# Side-chain swaps in a minibinder against rubrerythrin

The target was rubrerythrin from Paenibacillus.

Target sequence: MFYRTSEHNGYLPAGELQKAIQGEYEAIRKGRRLQELAPPDHRIYFSRVVEEERQGRLAELTRIYYEHTGCYPVFSKVETPRAYVTGLKATVDDALEAAWNYSDLMLTATDPKVQKLMLRAMNSEMRWVSRLQFLYSNYFHENGDMKHKGTIGIADKQLPS

Starting binder sequence: EPSFRVDYDADDAADLLGFFRRYFADREDQLDALVNVRSAAGDGRVTAREFIAELERIVEARR

The two are predicted to dock like this:
Amino acid sequence: MFYRTSEHNGYLPAGELQKAIQGEYEAIRKGRRLQELAPPDHRIYFSRVVEEERQGRLAELTRIYYEHTGCYPVFSKVETPRAYVTGLKATVDDALEAAWNYSDLMLTATDPKVQKLMLRAMNSEMRWVSRLQFLYSNYFHENGDMKHKGTIGIADKQLPS
Amino acid sequence: EPSFRVDYDADDAADLLGFFRRYFADREDQLDALVNVRSAAGDGRVTAREFIAELERIVEARR
């Protein structure tokens, strides 16, 4: 009974952990680019505090990878978005995929500390999805409303009731 | 003895440099740890010290 801890402590498939690490690194780079592309009122959602929280998770995952393999993982070159709205949509898709992968990792992990990290990461990705969907919706409504409000005062001035 | 080169642009190199310095370069044992690298010549391993030095080279080479 006592000897099985070596297989259950911190076990995660190295390949799946590498994918999660690359995904977090990409999210940091893409998030910074989205902040640059964002309208001013959206930029706070891509703040340095948000980025640092991701960097902390990246560091935790990287340490687990090192503990399992004896090496630090590969960090591959990142392609960042060119346009805000397109980048938001792609980032939502990436976050949904990441949440799914963290769910699988949580079910695979045997170390309770690793399981808790995967659960927190999954929940963080789902909250991120919700924030980005709100920003996407907000951006679309503002631009749609701009077409009608750009027609100066038609409804406001002639039907004041 | 061949010098390794990683395929990063300067922005990737700067970001990874900051990350490693903040989280993985406080101690000599962390600097001696191996990093997996991928290049056009194939996969390999270098020390974190060597990896950081290559990142510094890329960042400093930008004009």

All structures and binding effects were predicted by computation, and none was measured.

## Step 1: Asp7Glu and Phe19Tyr

Binder Asp7, in the first strand, grazed target Lys77, while Phe19, in the first helix, rested against target Leu58, Ala59 and Phe75. With Asp7Glu and Phe19Tyr, the design was predicted to bind far more weakly. It had no reliable pose to show which swap mattered, and the starting design remained the current lead.

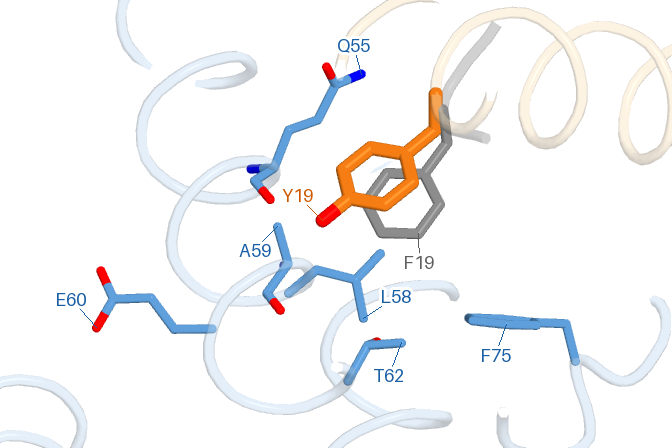
Phe19Tyr is overlaid on the earlier pose near target Leu58, Ala59 and Phe75, with the old side chain gray, the new one orange and target residues blue. Each close-up shows one of several predicted models, with close polar atoms joined by dashes; the text follows the consensus of the predictions, so the two can differ.

## Step 2: Phe20Leu and Phe24Ile

These swaps replaced two rings in the first helix: Phe20 touched target Tyr72 and Phe75, and Phe24 touched target Ala59, Thr62, Arg63 and Tyr72. Computed binding went down, and both were dropped. Leu20 scarcely reached target Phe75, and Ile24 kept only target Tyr72, suggesting that the smaller side chains covered this surface less well.

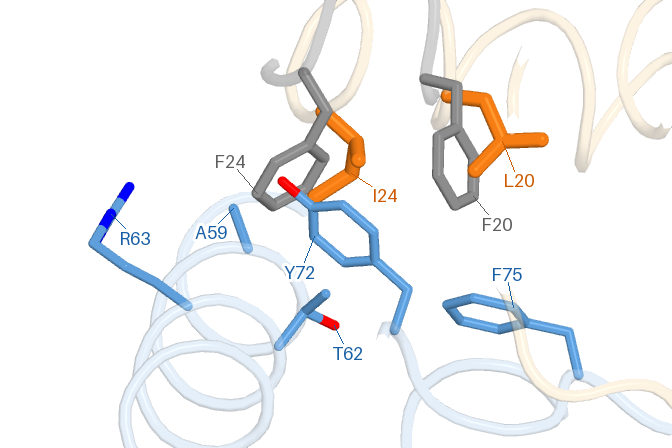
Phe20Leu and Phe24Ile are shown with target Ala59, Thr62, Arg63, Tyr72 and Phe75.

## Step 3: Arg5Glu and Phe19Tyr

Arg5, in the binder's first strand, had no lasting contact, whereas Phe19 lay against target Leu58, Ala59 and Phe75. The variant was predicted to bind more tightly and became the current lead, carrying both swaps forward.

Tyr19 kept that packing and added hydrogen bonds to target Thr62 and the backbone of target Leu58. Binder Arg22 and Tyr23 gained hydrogen bonds to target Gln55 and Tyr72, respectively, although some nearby contacts were lost. The new hydroxyl plausibly helped, but Phe19Tyr was also present in step 1, so the accompanying swap at position 5 or 7 evidently mattered.

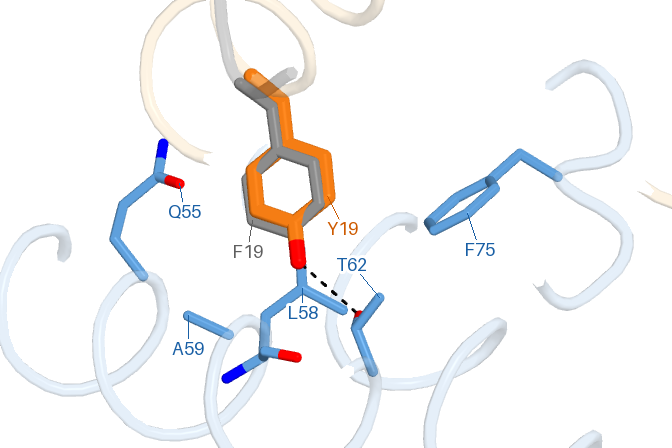
Phe19Tyr is shown among target Gln55, Leu58, Ala59, Thr62 and Phe75.

## Step 4: Tyr23Gln and Asn36Val

Tyr23, in the first helix, touched target Ala59 and Thr62 and hydrogen-bonded to target Tyr72, whose backbone paired with Asn36 in the binder's second strand. Swapping both sent computed binding sharply down, and the current lead stood. No dependable pose emerged, though losing both ring packing and an amide's hydrogen bond was a possible cause.

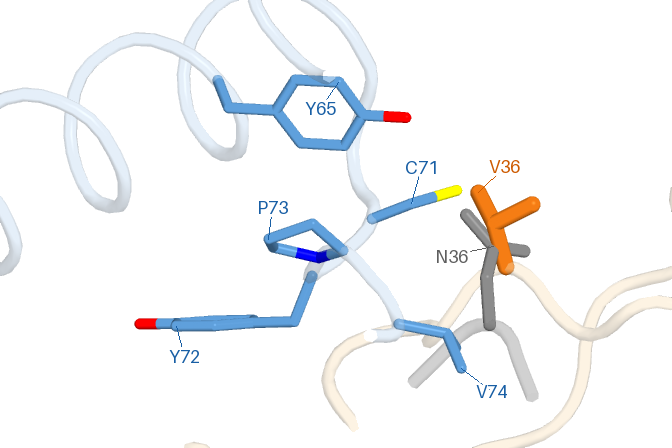
Asn36Val appears beside target Cys71, Tyr72 and Pro73.

## Step 5: Tyr8Leu, Tyr19Phe, Phe24Tyr and Gln30Gly

In the binder's loops, Tyr8 touched target Lys77 and hydrogen-bonded to the backbone of target Phe75, while Gln30 engaged target Tyr66 and Tyr72. Binder Tyr19 bonded to target Leu58 and Thr62, and Phe24 met target Tyr72. This variant was expected to be a much weaker binder and was discarded.

Leu8 touched target Ser76 instead, Phe19 packed without hydrogen bonds, Tyr24 stayed on target Tyr72, and Gly30 lost contact. The missing hydrogen bonds may have outweighed gains elsewhere, including a salt bridge from binder Arg22 to target Glu52.

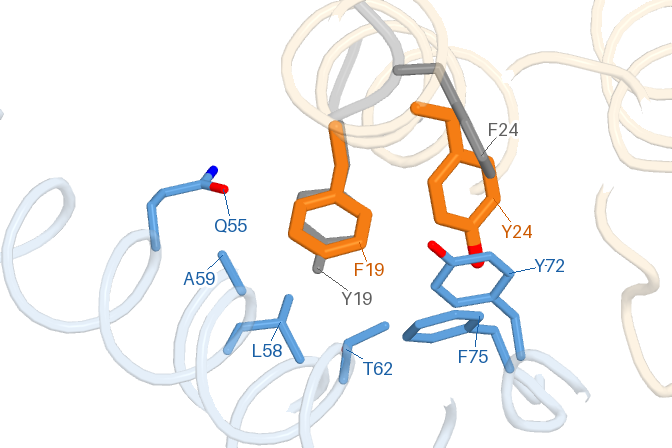
Tyr19Phe and Phe24Tyr are drawn with target Leu58, Thr62 and Tyr72.

## Step 6: Tyr8Phe, Tyr19Arg, Phe20Trp and Tyr23Lys

Binder Tyr8, Tyr19 and Phe20 all touched target Phe75, and Tyr23 lay against target Ala59, Thr62 and Tyr72. Computed binding fell steeply, so none of the swaps was kept. The variant could not be placed reliably, but positive charges at 19 and 23 probably suited this largely uncharged patch poorly.

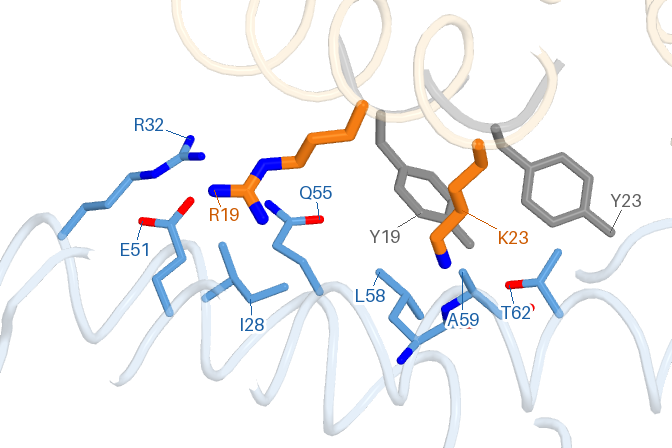
Tyr19Arg and Tyr23Lys are overlaid on the earlier pose near target Gln55, Leu58, Ala59 and Thr62.

## Step 7: Asp11Ala and Asp15Leu

Binder loop residue Asp11 brushed target Arg29, while Asp15, in the first helix, formed salt bridges with target Arg29 and Arg32. The variant was predicted to bind much more weakly and was set aside. Ala11 still brushed target Arg29, but the pose shifted and Leu15 lay against target Tyr25 and Ile28. Hydrophobic packing apparently could not replace the charge pairing.

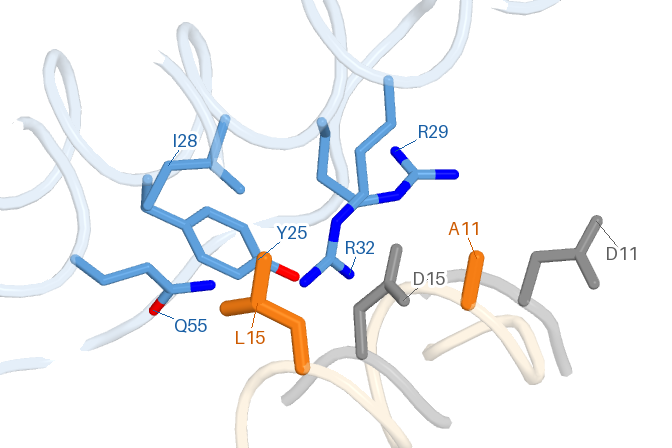
Asp11Ala and Asp15Leu appear with target Tyr25, Ile28, Arg29 and Arg32.

## Step 8: Phe20Ala and Phe24His

In the current lead, Phe20 leaned on target Phe75 and Phe24 on target Tyr72. Their replacement gave what was expected to be a far weaker binder, which was not kept. Its pose was uncertain, but the result agreed with step 2 in suggesting that large hydrophobic rings suited at least one of these positions.

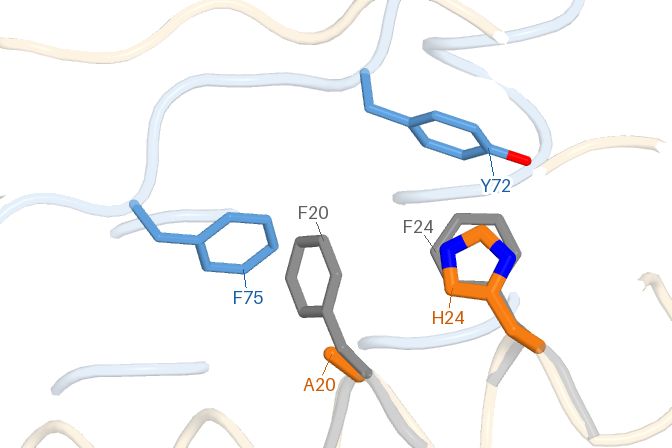
Phe20Ala and Phe24His are laid onto the earlier pose beside target Tyr72 and Phe75.

## Step 9: Asp12Glu, Phe20Asp, Tyr23Phe and Gln30Trp

Asp12, in the first helix, hydrogen-bonded to target Tyr25 and formed a salt bridge with target Arg29. Binder Phe20 touched target Phe75, while Tyr23 and Gln30 hydrogen-bonded to target Tyr72. Computed binding dropped greatly, leaving the current lead in place. No trustworthy pose was found, though a charge at hydrophobic position 20 was one plausible liability.

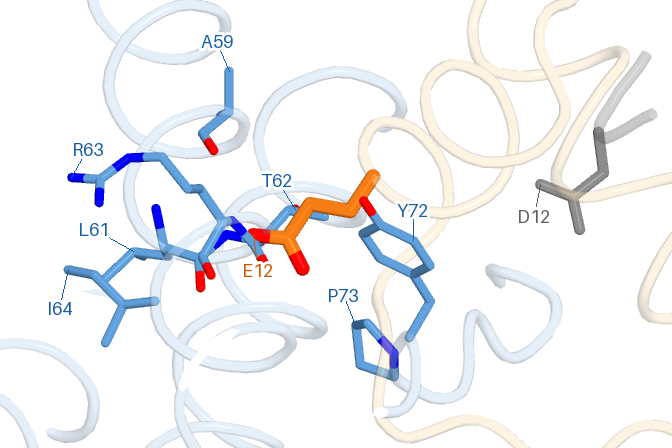
The Asp12Glu variant is laid onto the earlier pose, with target Thr62, Arg63 and Tyr72 drawn.

## Step 10: Tyr23Met, Phe24Tyr, Leu34Met and Asn36Arg

All four original binder residues contacted target Tyr72, with Tyr23 and Phe24 packing against it and second-strand Leu34 and Asn36 bonding to its backbone. The variant was predicted to bind far more weakly and was rejected. It lacked a reliable pose, perhaps because so much changed around one target residue.

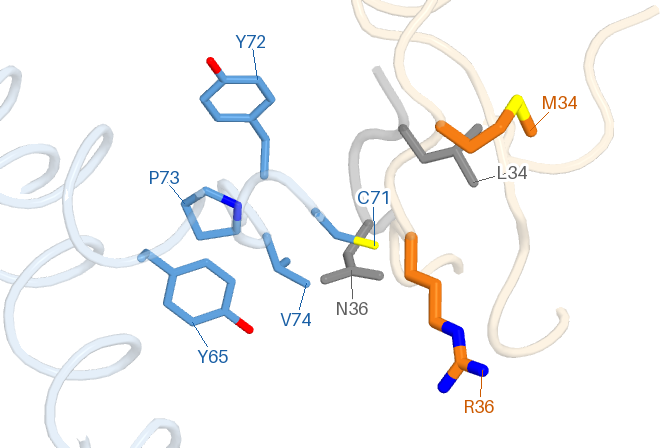
Leu34Met and Asn36Arg are overlaid on the earlier pose by target Cys71, Tyr72 and Pro73.

## Step 11: Phe20Thr, Arg22Gln, Ala33Trp and Leu34Thr

Binder Phe20 touched target Phe75, and Arg22 hydrogen-bonded to target Gln55. Loop residue Ala33 nestled against target Tyr66 and Tyr72, and Leu34 paired with the latter's backbone. A much weaker binder was expected from these swaps, and they were abandoned. Tryptophan may have crowded position 33, but there was no dependable pose to confirm this.

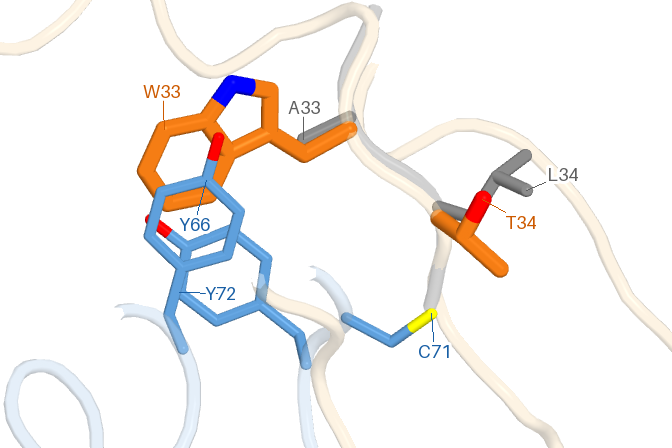
Ala33Trp and Leu34Thr are laid onto the earlier pose near target Tyr66, Cys71 and Tyr72.

## Step 12: Asp7Ser, Tyr8Thr, Asp11Glu and Asn36Ser

Binder Asp7 and Tyr8 touched target Lys77, and Asp11 grazed target Arg29. Tyr8 and Asn36 also bonded to the target backbone at Phe75 and Tyr72, respectively. Computed binding went far down, and the current lead was retained. The pose was unresolved, although shorter side chains might have loosened the hold on this target loop.

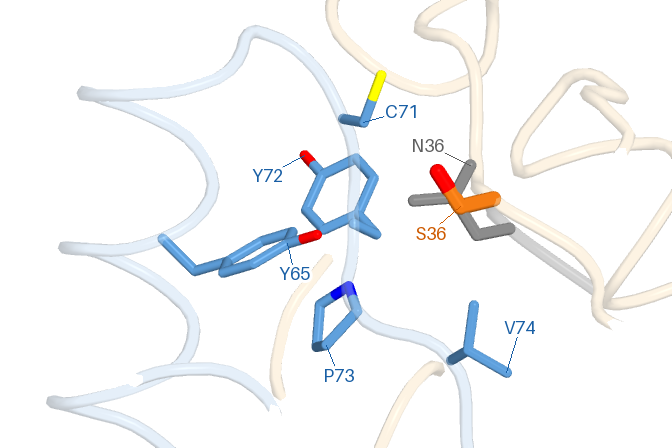
Asn36Ser is shown with target Tyr72, Pro73 and Val74.

## Step 13: Asp11Phe, Asp12Ser, Leu34Ile and Arg38Ile

Binder Asp11 skimmed target Arg29, and Asp12 engaged target Tyr25, Arg29 and Lys77. In the second strand, Leu34 paired with target Tyr72 and Arg38 touched target Val74. The design was predicted to bind much more weakly and went no further. Without a credible pose, contacts could not explain the loss.

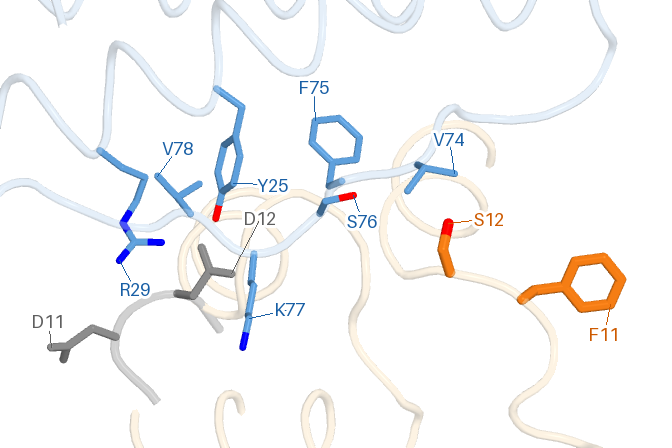
Asp11Phe and Asp12Ser are overlaid on the earlier pose near target Tyr25, Arg29 and Lys77.

## Step 14: Asp15Asn and Asn36Tyr

Binder Asp15 paired with target Arg29 and Arg32, and Asn36 bonded to the backbone of target Tyr72. The result was expected to be a far weaker binder and was not adopted. Asn15 still touched target Arg29 but formed no salt bridges. Tyr36 kept the backbone pairing and packed against target Tyr65, Cys71, Pro73 and Val74, but lost the side-chain hydrogen bond. Together with step 7, this suggested a need for negative charge at 15, although neither step isolated it.

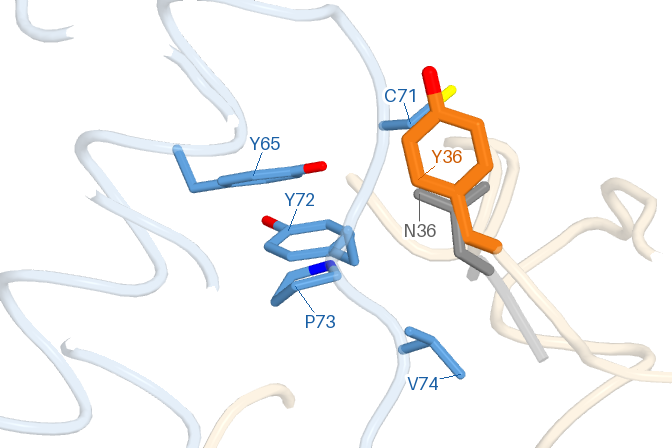
Asn36Tyr appears among target Tyr65, Cys71, Tyr72, Pro73 and Val74.

## Step 15: Asp12Tyr, Asp15Met, Val37Leu and Arg45Tyr

Binder Asp12 and Asp15 both formed salt bridges with target Arg29. Second-strand Val37 grazed target Val74, and third-strand Arg45 touched target Cys71. Computed binding declined sharply, and the swaps were dropped. No pose was convincing, but removing both acids probably left the target's arginines poorly matched.

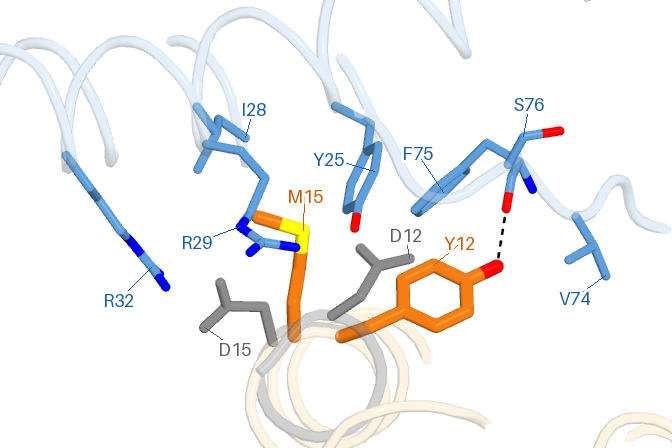
Asp12Tyr and Asp15Met are drawn with target Tyr25, Arg29 and Arg32.

## Step 16: Asp12Asn, Gly18Ala, Ala33Val and Glu50Gln

Binder Asp12 engaged target Tyr25, Arg29 and Lys77, and Ala33 touched target Tyr66 and Tyr72. Gly18 and Glu50, in the binder's first and second helices, had no lasting contacts. The variant was predicted to bind more tightly and became the current lead with all four swaps.

Asn12 lost the salt bridge but still touched target Arg29 and hydrogen-bonded to target Tyr25. Ala18 grazed target Gln55, Val33 rested on target Tyr72, and Gln50 made no steady contact. The pose shifted, bringing binder Pro2 and Phe4 onto target Tyr72, while Tyr8 and Tyr19 lost their bonds to the target backbone and Phe20 left target Phe75. The new seating may have explained the gain, but no single swap could be credited.

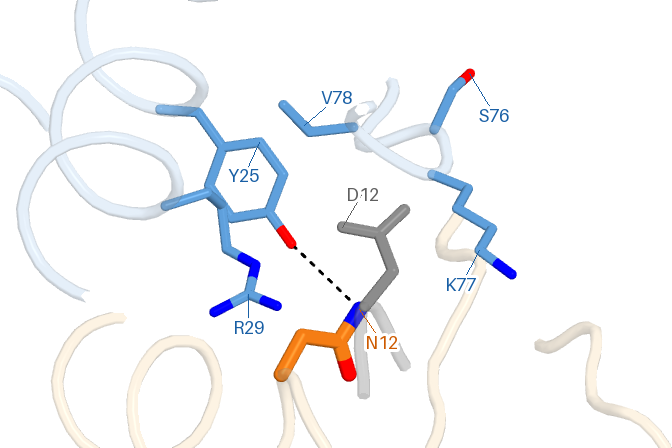
Asp12Asn is shown beside target Tyr25, Arg29 and Lys77.

## Step 17: Asn12Ala and Arg22Ser

Binder Asn12 bonded to target Tyr25 and touched target Arg29, while Arg22 lay along target Gln55, Gly56 and Ala59. Shortening both sent computed binding far down, and the current lead stood. No reliable pose remained, possibly because the small replacements could not reach those partners.

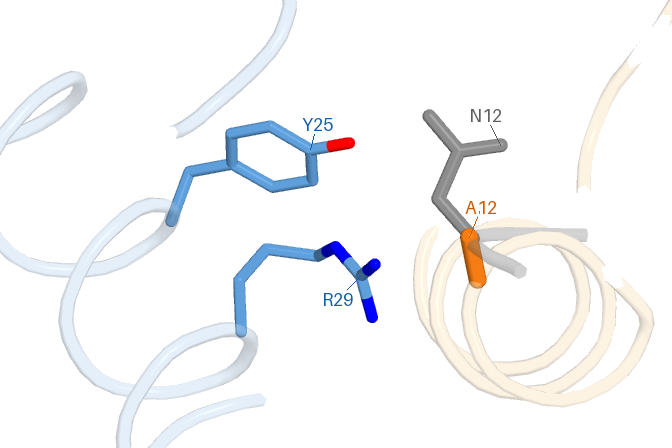
Asn12Ala is laid onto the earlier pose beside target Tyr25 and Arg29.

## The final design and the target's preferences

The best design came from step 16 and carried Arg5Glu, Asp12Asn, Gly18Ala, Phe19Tyr, Ala33Val and Glu50Gln. It was predicted to bind far more tightly than the start, with a confidently modelled interface.

Final binder sequence: EPSFEVDYDADNAADLLAYFRRYFADREDQLDVLVNVRSAAGDGRVTARQFIAELERIVEARR

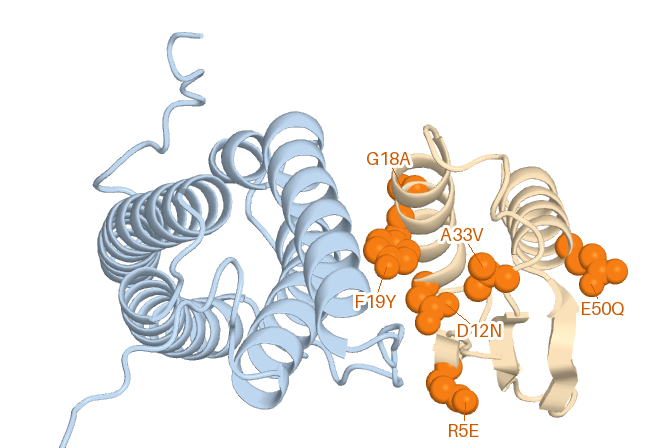
The final complex shows the target in pale blue and the binder in pale orange, with side chains that differ from the start as orange spheres.

The predictions favored a binder strand running along the target loop from Tyr72 to Lys77. In the final pose, binder Glu5 and Asp7 supplied backbone hydrogen bonds there, replacing the earlier pairing through Leu34 and Asn36. Nonpolar Pro2, Phe4 and Val33 covered target Tyr72, while Val6 and Leu16 met target Phe75.

On the binder's first helix, they favored Asp or Asn at 12 to hydrogen-bond with target Tyr25, and Asp at 15 to pair with target Arg29 and Arg32. Further along, they favored Tyr19 bonding to target Thr62, a long Arg22 beside target Gln55, and aromatic Tyr23 reaching from target Ala59 to Tyr72.

The combinations to avoid were those that neutralized binder position 15, put charges at 19, 20 or 23, or replaced Phe20 or Phe24, even though those two rings lay outside the final interface. Because swaps always came in groups, these preferences remained inferences.